The starting design was an antibody Fv that sat against a bacterial BlaI/MecI/CopY family transcriptional regulator, mostly through its VH loops. Nothing here was measured: the structures and the binding effects are all computational predictions.

Target: MSTTKSIKPTESELEILQVLWEKGTASVREVHEQLLKVKDAGYTTTLKLMQIMFEKGLVKRDDSIKTHIYQAAVSREKHKNICWVK

Starting Fv: VH: QVQLQESGPGLVKPSETLSLTCTVSGGSISNYAWSWIRQPPGKGLEWIGYIIDSEYTAYNPSLKSRVTISVDTAKNQFSLNLNSVTAADTAVYYCAREGVGYEDGQPSGQGMGVWGQGTPVTVSS VL: DIVMTQSPLSLPVTPGEPASMSCRSSQSLVDIDGDNLLDWYLQKPGQSPQLLIYLASNRFSGVSDRFSGSGSGTNFTLKISRVEAEDVGVYYCMQSLQDPMTFGPGTKVDIK

Structure prediction before any mutation:
Amino acid sequence: MSTTKSIKPTESELEILQVLWEKGTASVREVHEQLLKVKDAGYTTTLKLMQIMFEKGLVKRDDSIKTHIYQAAVSREKHKNICWVK
Amino acid sequence: QVQLQESGPGLVKPSETLSLTCTVSGGSISNYAWSWIRQPPGKGLEWIGYIIDSEYTAYNPSLKSRVTISVDTAKNQFSLNLNSVTAADTAVYYCAREGVGYEDGQPSGQGMGVWGQGTPVTVSS
Amino acid sequence: DIVMTQSPLSLPVTPGEPASMSCRSSQSLVDIDGDNLLDWYLQKPGQSPQLLIYLASNRFSGVSDRFSGSGSGTNFTLKISRVEAEDVGVYYCMQSLQDPMTFGPGTKVDIK
């Protein structure tokens, strides 16, 4: 059982994490394309959510290349083991 | 087919709170960026702010201390509250949603592609 | 805040002739992906603004091919190949690279 405190993702943020866990790394556009397979969503919303998630520490971002590439900050397995706080 | 309609009082007294509602029909309020924009008589457009994911907001710093944007998902509406109004807040107020489009078969970002009709608000004694 | 400027502020036109207007930003509007986050809107008299051009050069759905956008970085142009009476109104550019999103002051297009 983990004693690390983490900010609980919103439902939308968890959907983005699920895409990143499946793909490993992805751009905003790649995440957005996967979300559109299951829901109606705006591109600007996906972009802004991923920026917010980076600021909150839910994702990591590789800024060394022209297109920002994101990955989940913790693995799916570690996420399941975290004792979430509000 | 998404349509936006602003509603609220057309006259507000100085120092009071301006409250406007944008009703969304033909689509869900979830999963989009929703904006408020205003235009004083005979002047240009000023972005007020947006809300995304029914939670995260960004506001124009010139208004940030006085403005709140919120969502009522049950009514499929989002709202603007502007506190402590003065004559300078007299304007037509618009709500808008980000556009959705495709380039080469891929979704792409677009500006504000859907606008309400606008609702005039006068701040006067 | 990114300051947007437009010139001319008033543009009298003759139907059938071309028209051109400029928008400048106080800093580059190029995002990390190489896109220019600059949109053009037309507000016809008594109407809400309508999107014409997004990402500097892409026509929004239903917009006449008489309209074209160009430019990059800090300098952008909107052109109308043949002006029509329904093109009368105020044209605004807007940047969406940084919050707060900011509009230019507008170019008012009128028939001579």

Numbering is sequential along each chain. In CDR-H1, VH N31 and Y32 lay along the target's K39 to G42 loop, while VH E98 in CDR-H3 met the start of the following helix at target T44 and T45. CDR-H2 covered target K48, L49 and I52 and reached across to S12 and E13. VH P107 rested on target H32, E33 and L36, and VL touched the target around K66 to H68 and at K48. Each design below was compared with the template it was made from, meaning the best design up to that point.

With VH I52P and D53A in CDR-H2, the binder was predicted to fall far short of the template. VH I52 had packed against target K48 and L49, and VH D53 had hydrogen bonded to target T10 and S12. No reliable pose emerged. Alanine cannot make those bonds and proline may distort the loop, so either swap could have been responsible.

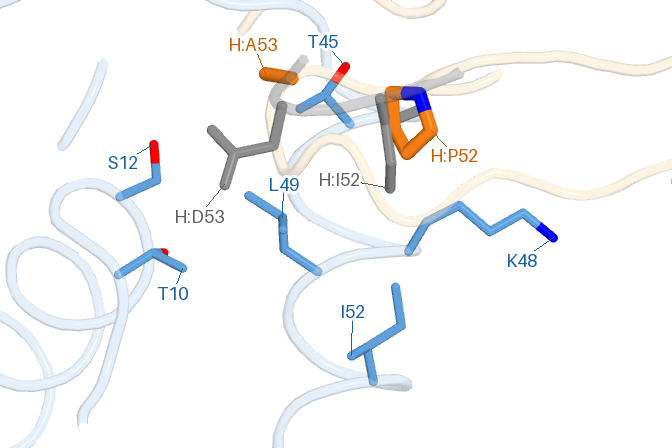
VH I52P and D53A laid onto the template's pose near target T10, S12, K48 and L49, with old side chains gray, new ones orange and target residues blue. In every panel, a dashed line is a polar contact in that particular model; the discussion ignores those that don't recur across predictions.

For the VH N31G and E98V design, binding was expected to be weaker than the template's. The asparagine had hydrogen bonded to target K39 and the D40 backbone, and the glutamate to target T44 and T45. The new pose was uncertain, but neither replacement has a side chain capable of that bonding.

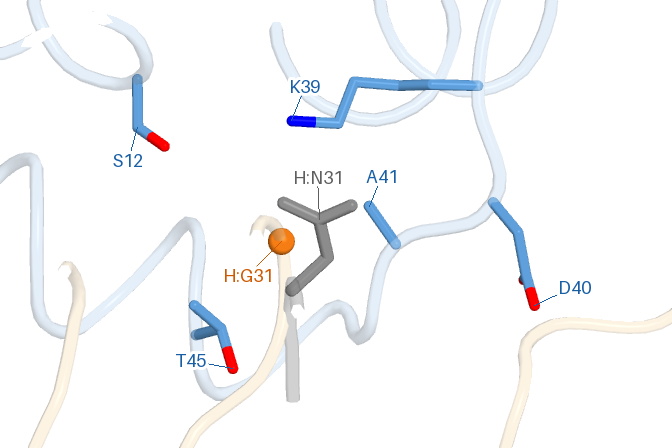
VH N31G beside target K39, D40 and A41.

The predicted outcome of VH N31E with Y50W was a loss. These swaps put a charge near target D40 and enlarged the CDR-H2 ring that had leaned on target K48. Repulsion or crowding is plausible, though there was no dependable pose to check.

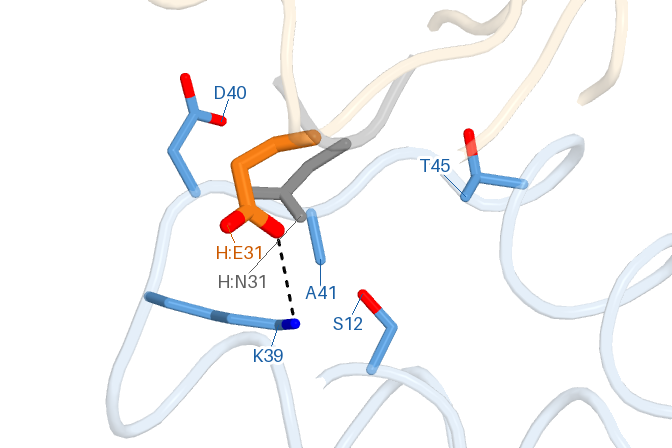
VH N31E with target S12, K39, D40 and A41.

With VH Y32H and D53E in place, the modelled binder underperformed the template. The histidine still touched target D40, but lacked the tyrosine's hydrogen bond to it, its packing on A41 and G42, and its backbone bond to T45. The glutamate held on to target S12 and L49 while losing T10. Thinner contacts at both sites probably explain the drop.

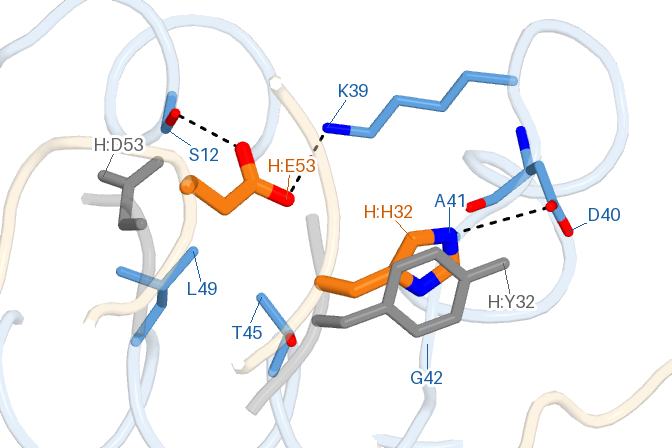
VH Y32H and D53E with target S12, D40, G42 and L49.

For VH E98T with G109D, both in CDR-H3, expected binding was far weaker, and the Fv could not be placed with confidence. Threonine is probably too short to reproduce the glutamate's bonds to target T44 and T45. The glycine had only grazed target Y43, and what aspartate did there is unknown.

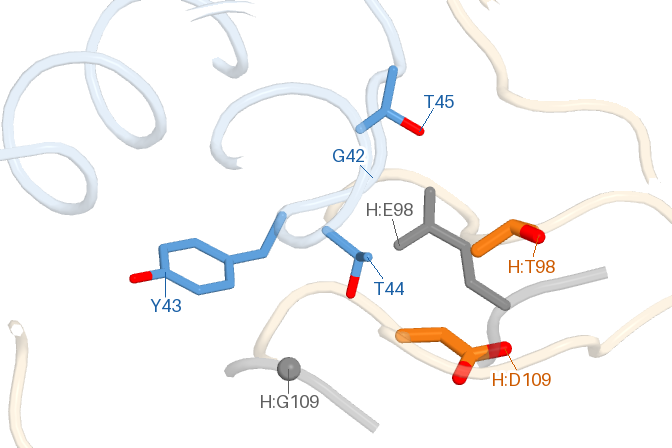
VH E98T and G109D near target G42 through T45.

The computed outcome of VH N31F with G109N was an improvement, and this design became the template. VH F31 gave up the asparagine's bonds to target K39 and D40 but kept the backbone bond to G42. Its ring lay among target S12, L35, K39, A41, T45, T46 and L49, which suggests a largely nonpolar pocket that asparagine had left underfilled. VH N109 settled against target Y43, VH P107 traded target L36 for Y43, and VH D53 lost target L49. The ring looks like the larger contribution, but neither swap was tested alone.

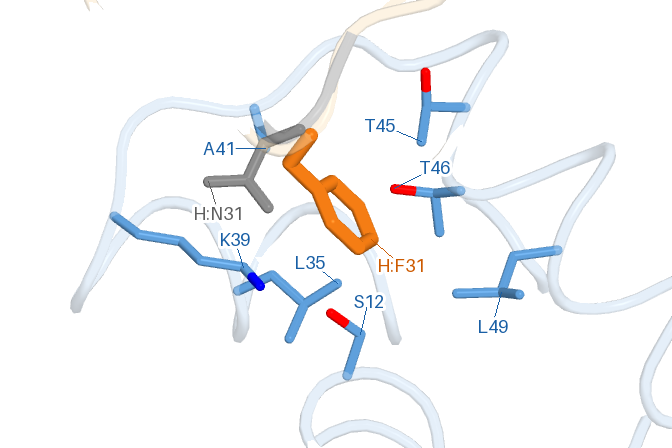
VH N31F among target S12, L35, K39, A41, T45, T46 and L49.

With VH Y32H and I52F, the binder was predicted to do far worse than the new template, and its pose was unresolved. Histidine had already shown thinner contact with the target's D40 loop, and phenylalanine may have been too bulky where isoleucine had fitted against target K48 and L49.

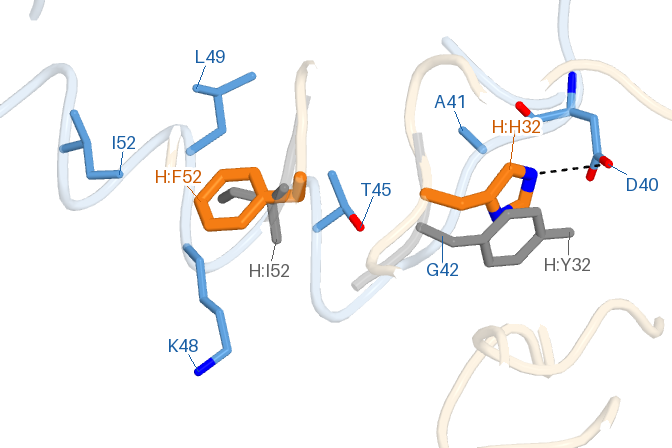
VH Y32H and I52F near target D40, G42, K48 and L49.

For the VH E98K and S108K design, expected binding was much weaker. In the template, VH E98 accepted hydrogen bonds from the backbone of target Y43, T44 and T45. The exposed amides at the start of a helix suit a carboxylate, so lysine was probably a poor match. VH S108 had only brushed target R29 and Y43, and a lysine there might be repelled by the arginine. No trustworthy pose was available to confirm either idea.

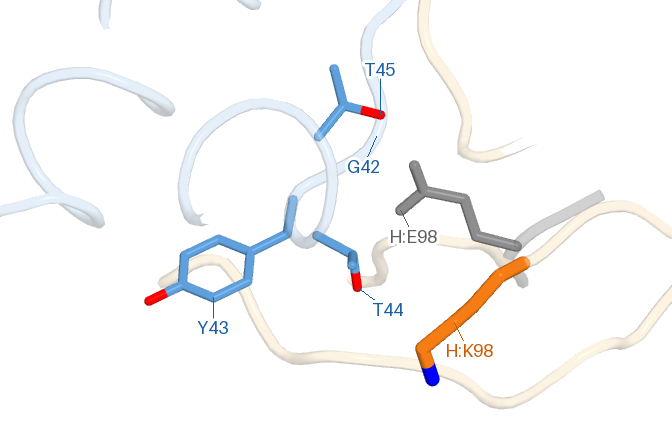
VH E98K laid onto the template's pose beside target G42 through T45.

The predicted result of VH F31Y with I52W was a large loss. The tyrosine hydrogen bonded to target E15 and K39 but no longer packed against L35, T45, T46 or L49, as though its hydroxyl had drawn the ring out of the pocket. The tryptophan kept target K48 and L49 and added target I52, while VH D53 regained target L49. The new contacts may not have repaid the lost burial, although tryptophan's bulk could also have cost something.

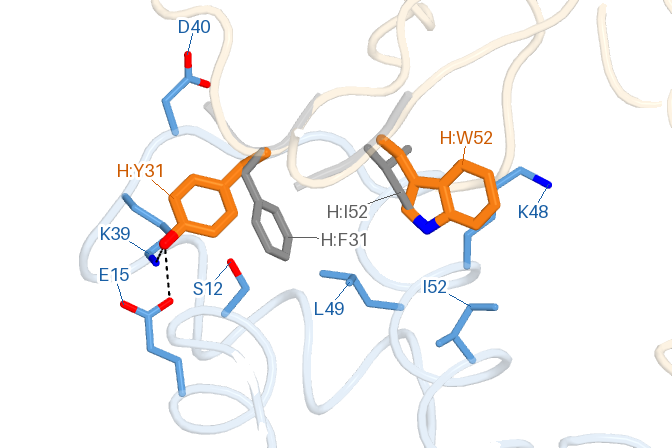
VH F31Y and I52W with target E15, K39, K48, L49 and I52.

With VH E98M and VL I32Y in place, the binder was computed to lag far behind the template, with no convincing pose. Methionine has roughly glutamate's reach but lacks the carboxylate that had bonded to the target helix. The CDR-L1 swap may also have disturbed the isoleucine's fit against target K66 and H68.

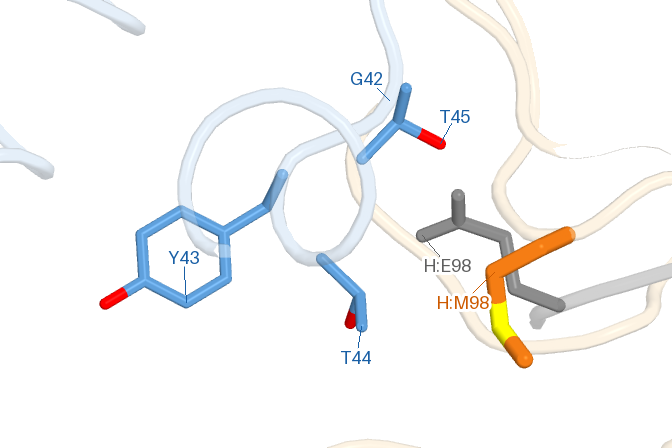
VH E98M next to target G42, Y43, T44 and T45.

For VH I52V with Y56F, binding was expected to be far weaker. The tyrosine had rested on target L49 and I52 while hydrogen bonding to E13 and K56, and phenylalanine lacks the hydroxyl for those bonds. Valine shortened the side chain facing target K48 and L49. Small as these CDR-H2 swaps were, together they left the pose uncertain.

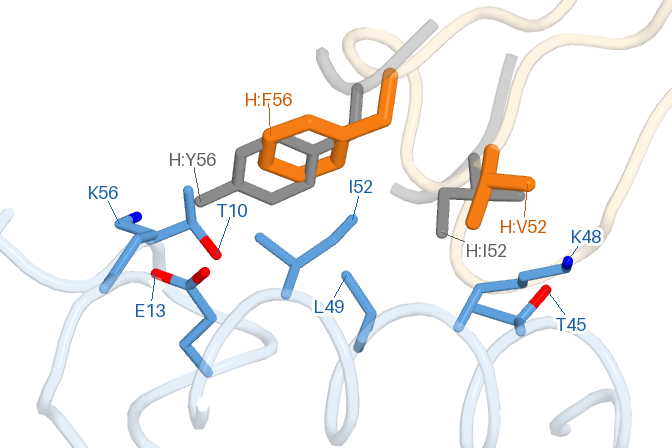
VH I52V and Y56F near target E13, K48, L49, I52 and K56.

The modelled outcome of VH Y50E with P107F was a gain, and both swaps were carried into the template. VH E50 replaced the tyrosine's packing and hydrogen bond at target K48 with a salt bridge. In CDR-H3, VH F107 kept the backbone bond to target R29 and the contacts with H32 and Y43, exchanging E33 for L36. Charge pairing and a larger nonpolar surface could each have helped. Elsewhere, VH F31 picked up target I16, VH E55 reached target T10, and VH D53 regained target L49 but lost its bond to T10. The salt bridge from VL D35 to target R29 also disappeared.

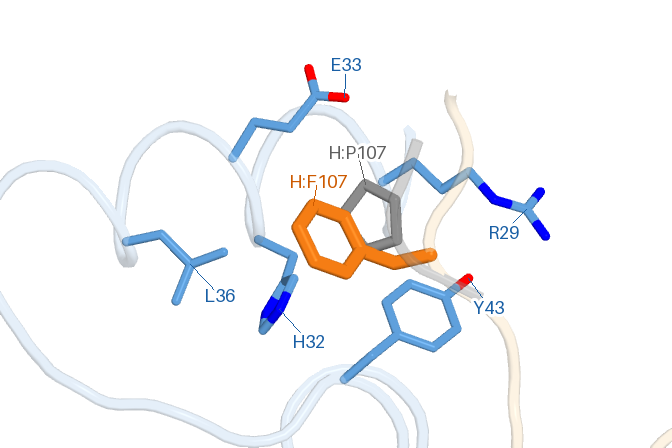
VH P107F among target R29, H32, E33, L36 and Y43.

With VH Y56F and F107N, the binder was predicted to underperform that template by a wide margin. No firm pose came out, but the swaps removed both the hydroxyl serving target E13 and K56 and the ring covering target H32, L36 and Y43. A small polar asparagine would probably cover that patch poorly.

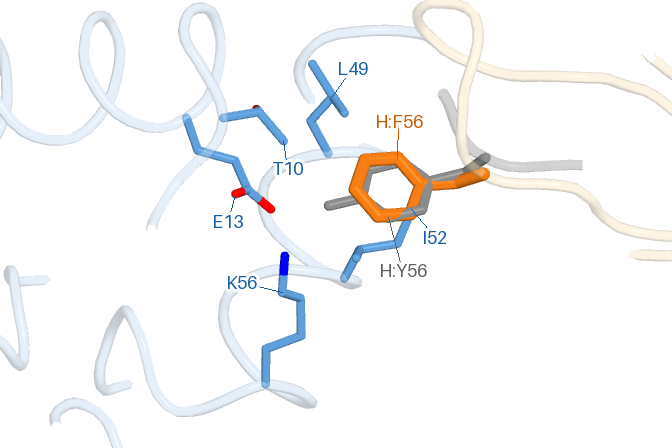
VH Y56F beside target E13, L49, I52 and K56.

For the VH Y32N and D53S design, expected binding was far below the template's, and the placement was unreliable. Both replacements can hydrogen bond, but asparagine probably could not span target D40 to G42 as tyrosine had, and serine may have fallen short of target S12 and L49.

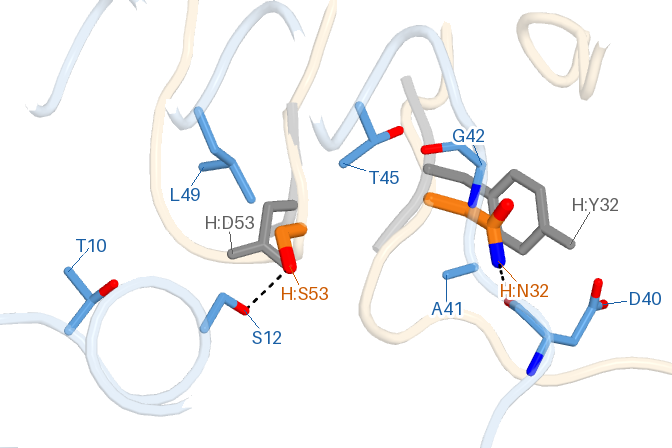
VH Y32N and D53S with target S12, D40, A41, G42 and L49.

The predicted effect of VH Y56R with V100W was a large loss. Arginine might pair with target E13, but it would also bring a positive charge near target K56 and forfeit the ring's packing. VH V100 in CDR-H3 had made no consistent target contact, and without a credible pose the tryptophan's role remained unexplained.

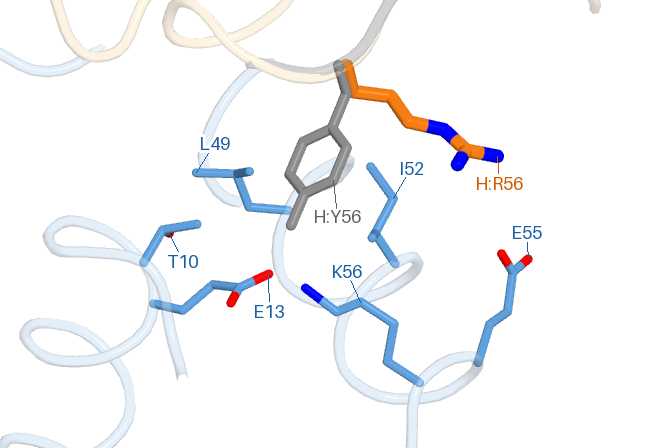
VH Y56R near target E13, L49, I52 and K56.

The best design overall therefore carried VH N31F, Y50E, P107F and G109N. It was predicted to bind far better than the starting Fv, with moderate confidence in the modelled interface.

Final Fv: VH: QVQLQESGPGLVKPSETLSLTCTVSGGSISFYAWSWIRQPPGKGLEWIGEIIDSEYTAYNPSLKSRVTISVDTAKNQFSLNLNSVTAADTAVYYCAREGVGYEDGQFSNQGMGVWGQGTPVTVSS VL: DIVMTQSPLSLPVTPGEPASMSCRSSQSLVDIDGDNLLDWYLQKPGQSPQLLIYLASNRFSGVSDRFSGSGSGTNFTLKISRVEAEDVGVYYCMQSLQDPMTFGPGTKVDIK

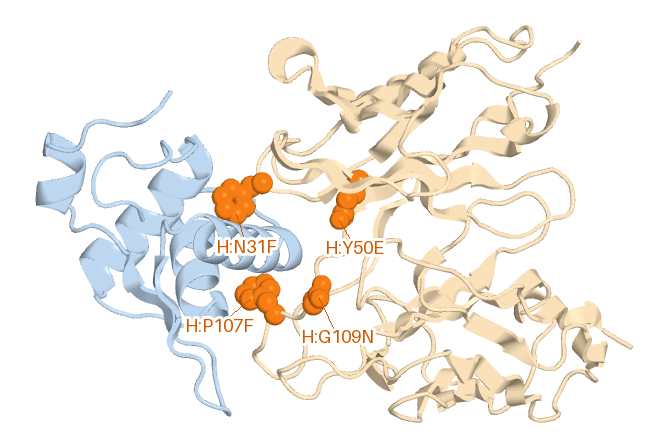
The whole final complex, with the target pale blue, the binder pale orange and side chains that differ from the start as orange spheres.

Against this target, the predictions favored nonpolar rings arranged around a polar anchor. That anchor was VH E98, bonded to the start of the target helix at Y43 to T45, and every design that replaced it fared worse. The favored rings were phenylalanine at VH 31, in the pocket lined by target I16, L35 and L49, and at VH 107, over target H32, L36 and Y43. With them came an acid at VH 50 facing target K48, and asparagine at VH 109, which ended up bonded to target T44 and touching L47.

The predictions also favored keeping tyrosines at VH 32 and 56, where they combined packing with hydrogen bonds, along with isoleucine at VH 52 and aspartate at VH 53 beside target S12. They argued against adding a hydroxyl at VH 31, removing one at VH 56, resizing VH 52, or putting a neutral or basic residue at VH 98. Because the swaps always came in pairs, each of these single-position preferences remains an inference.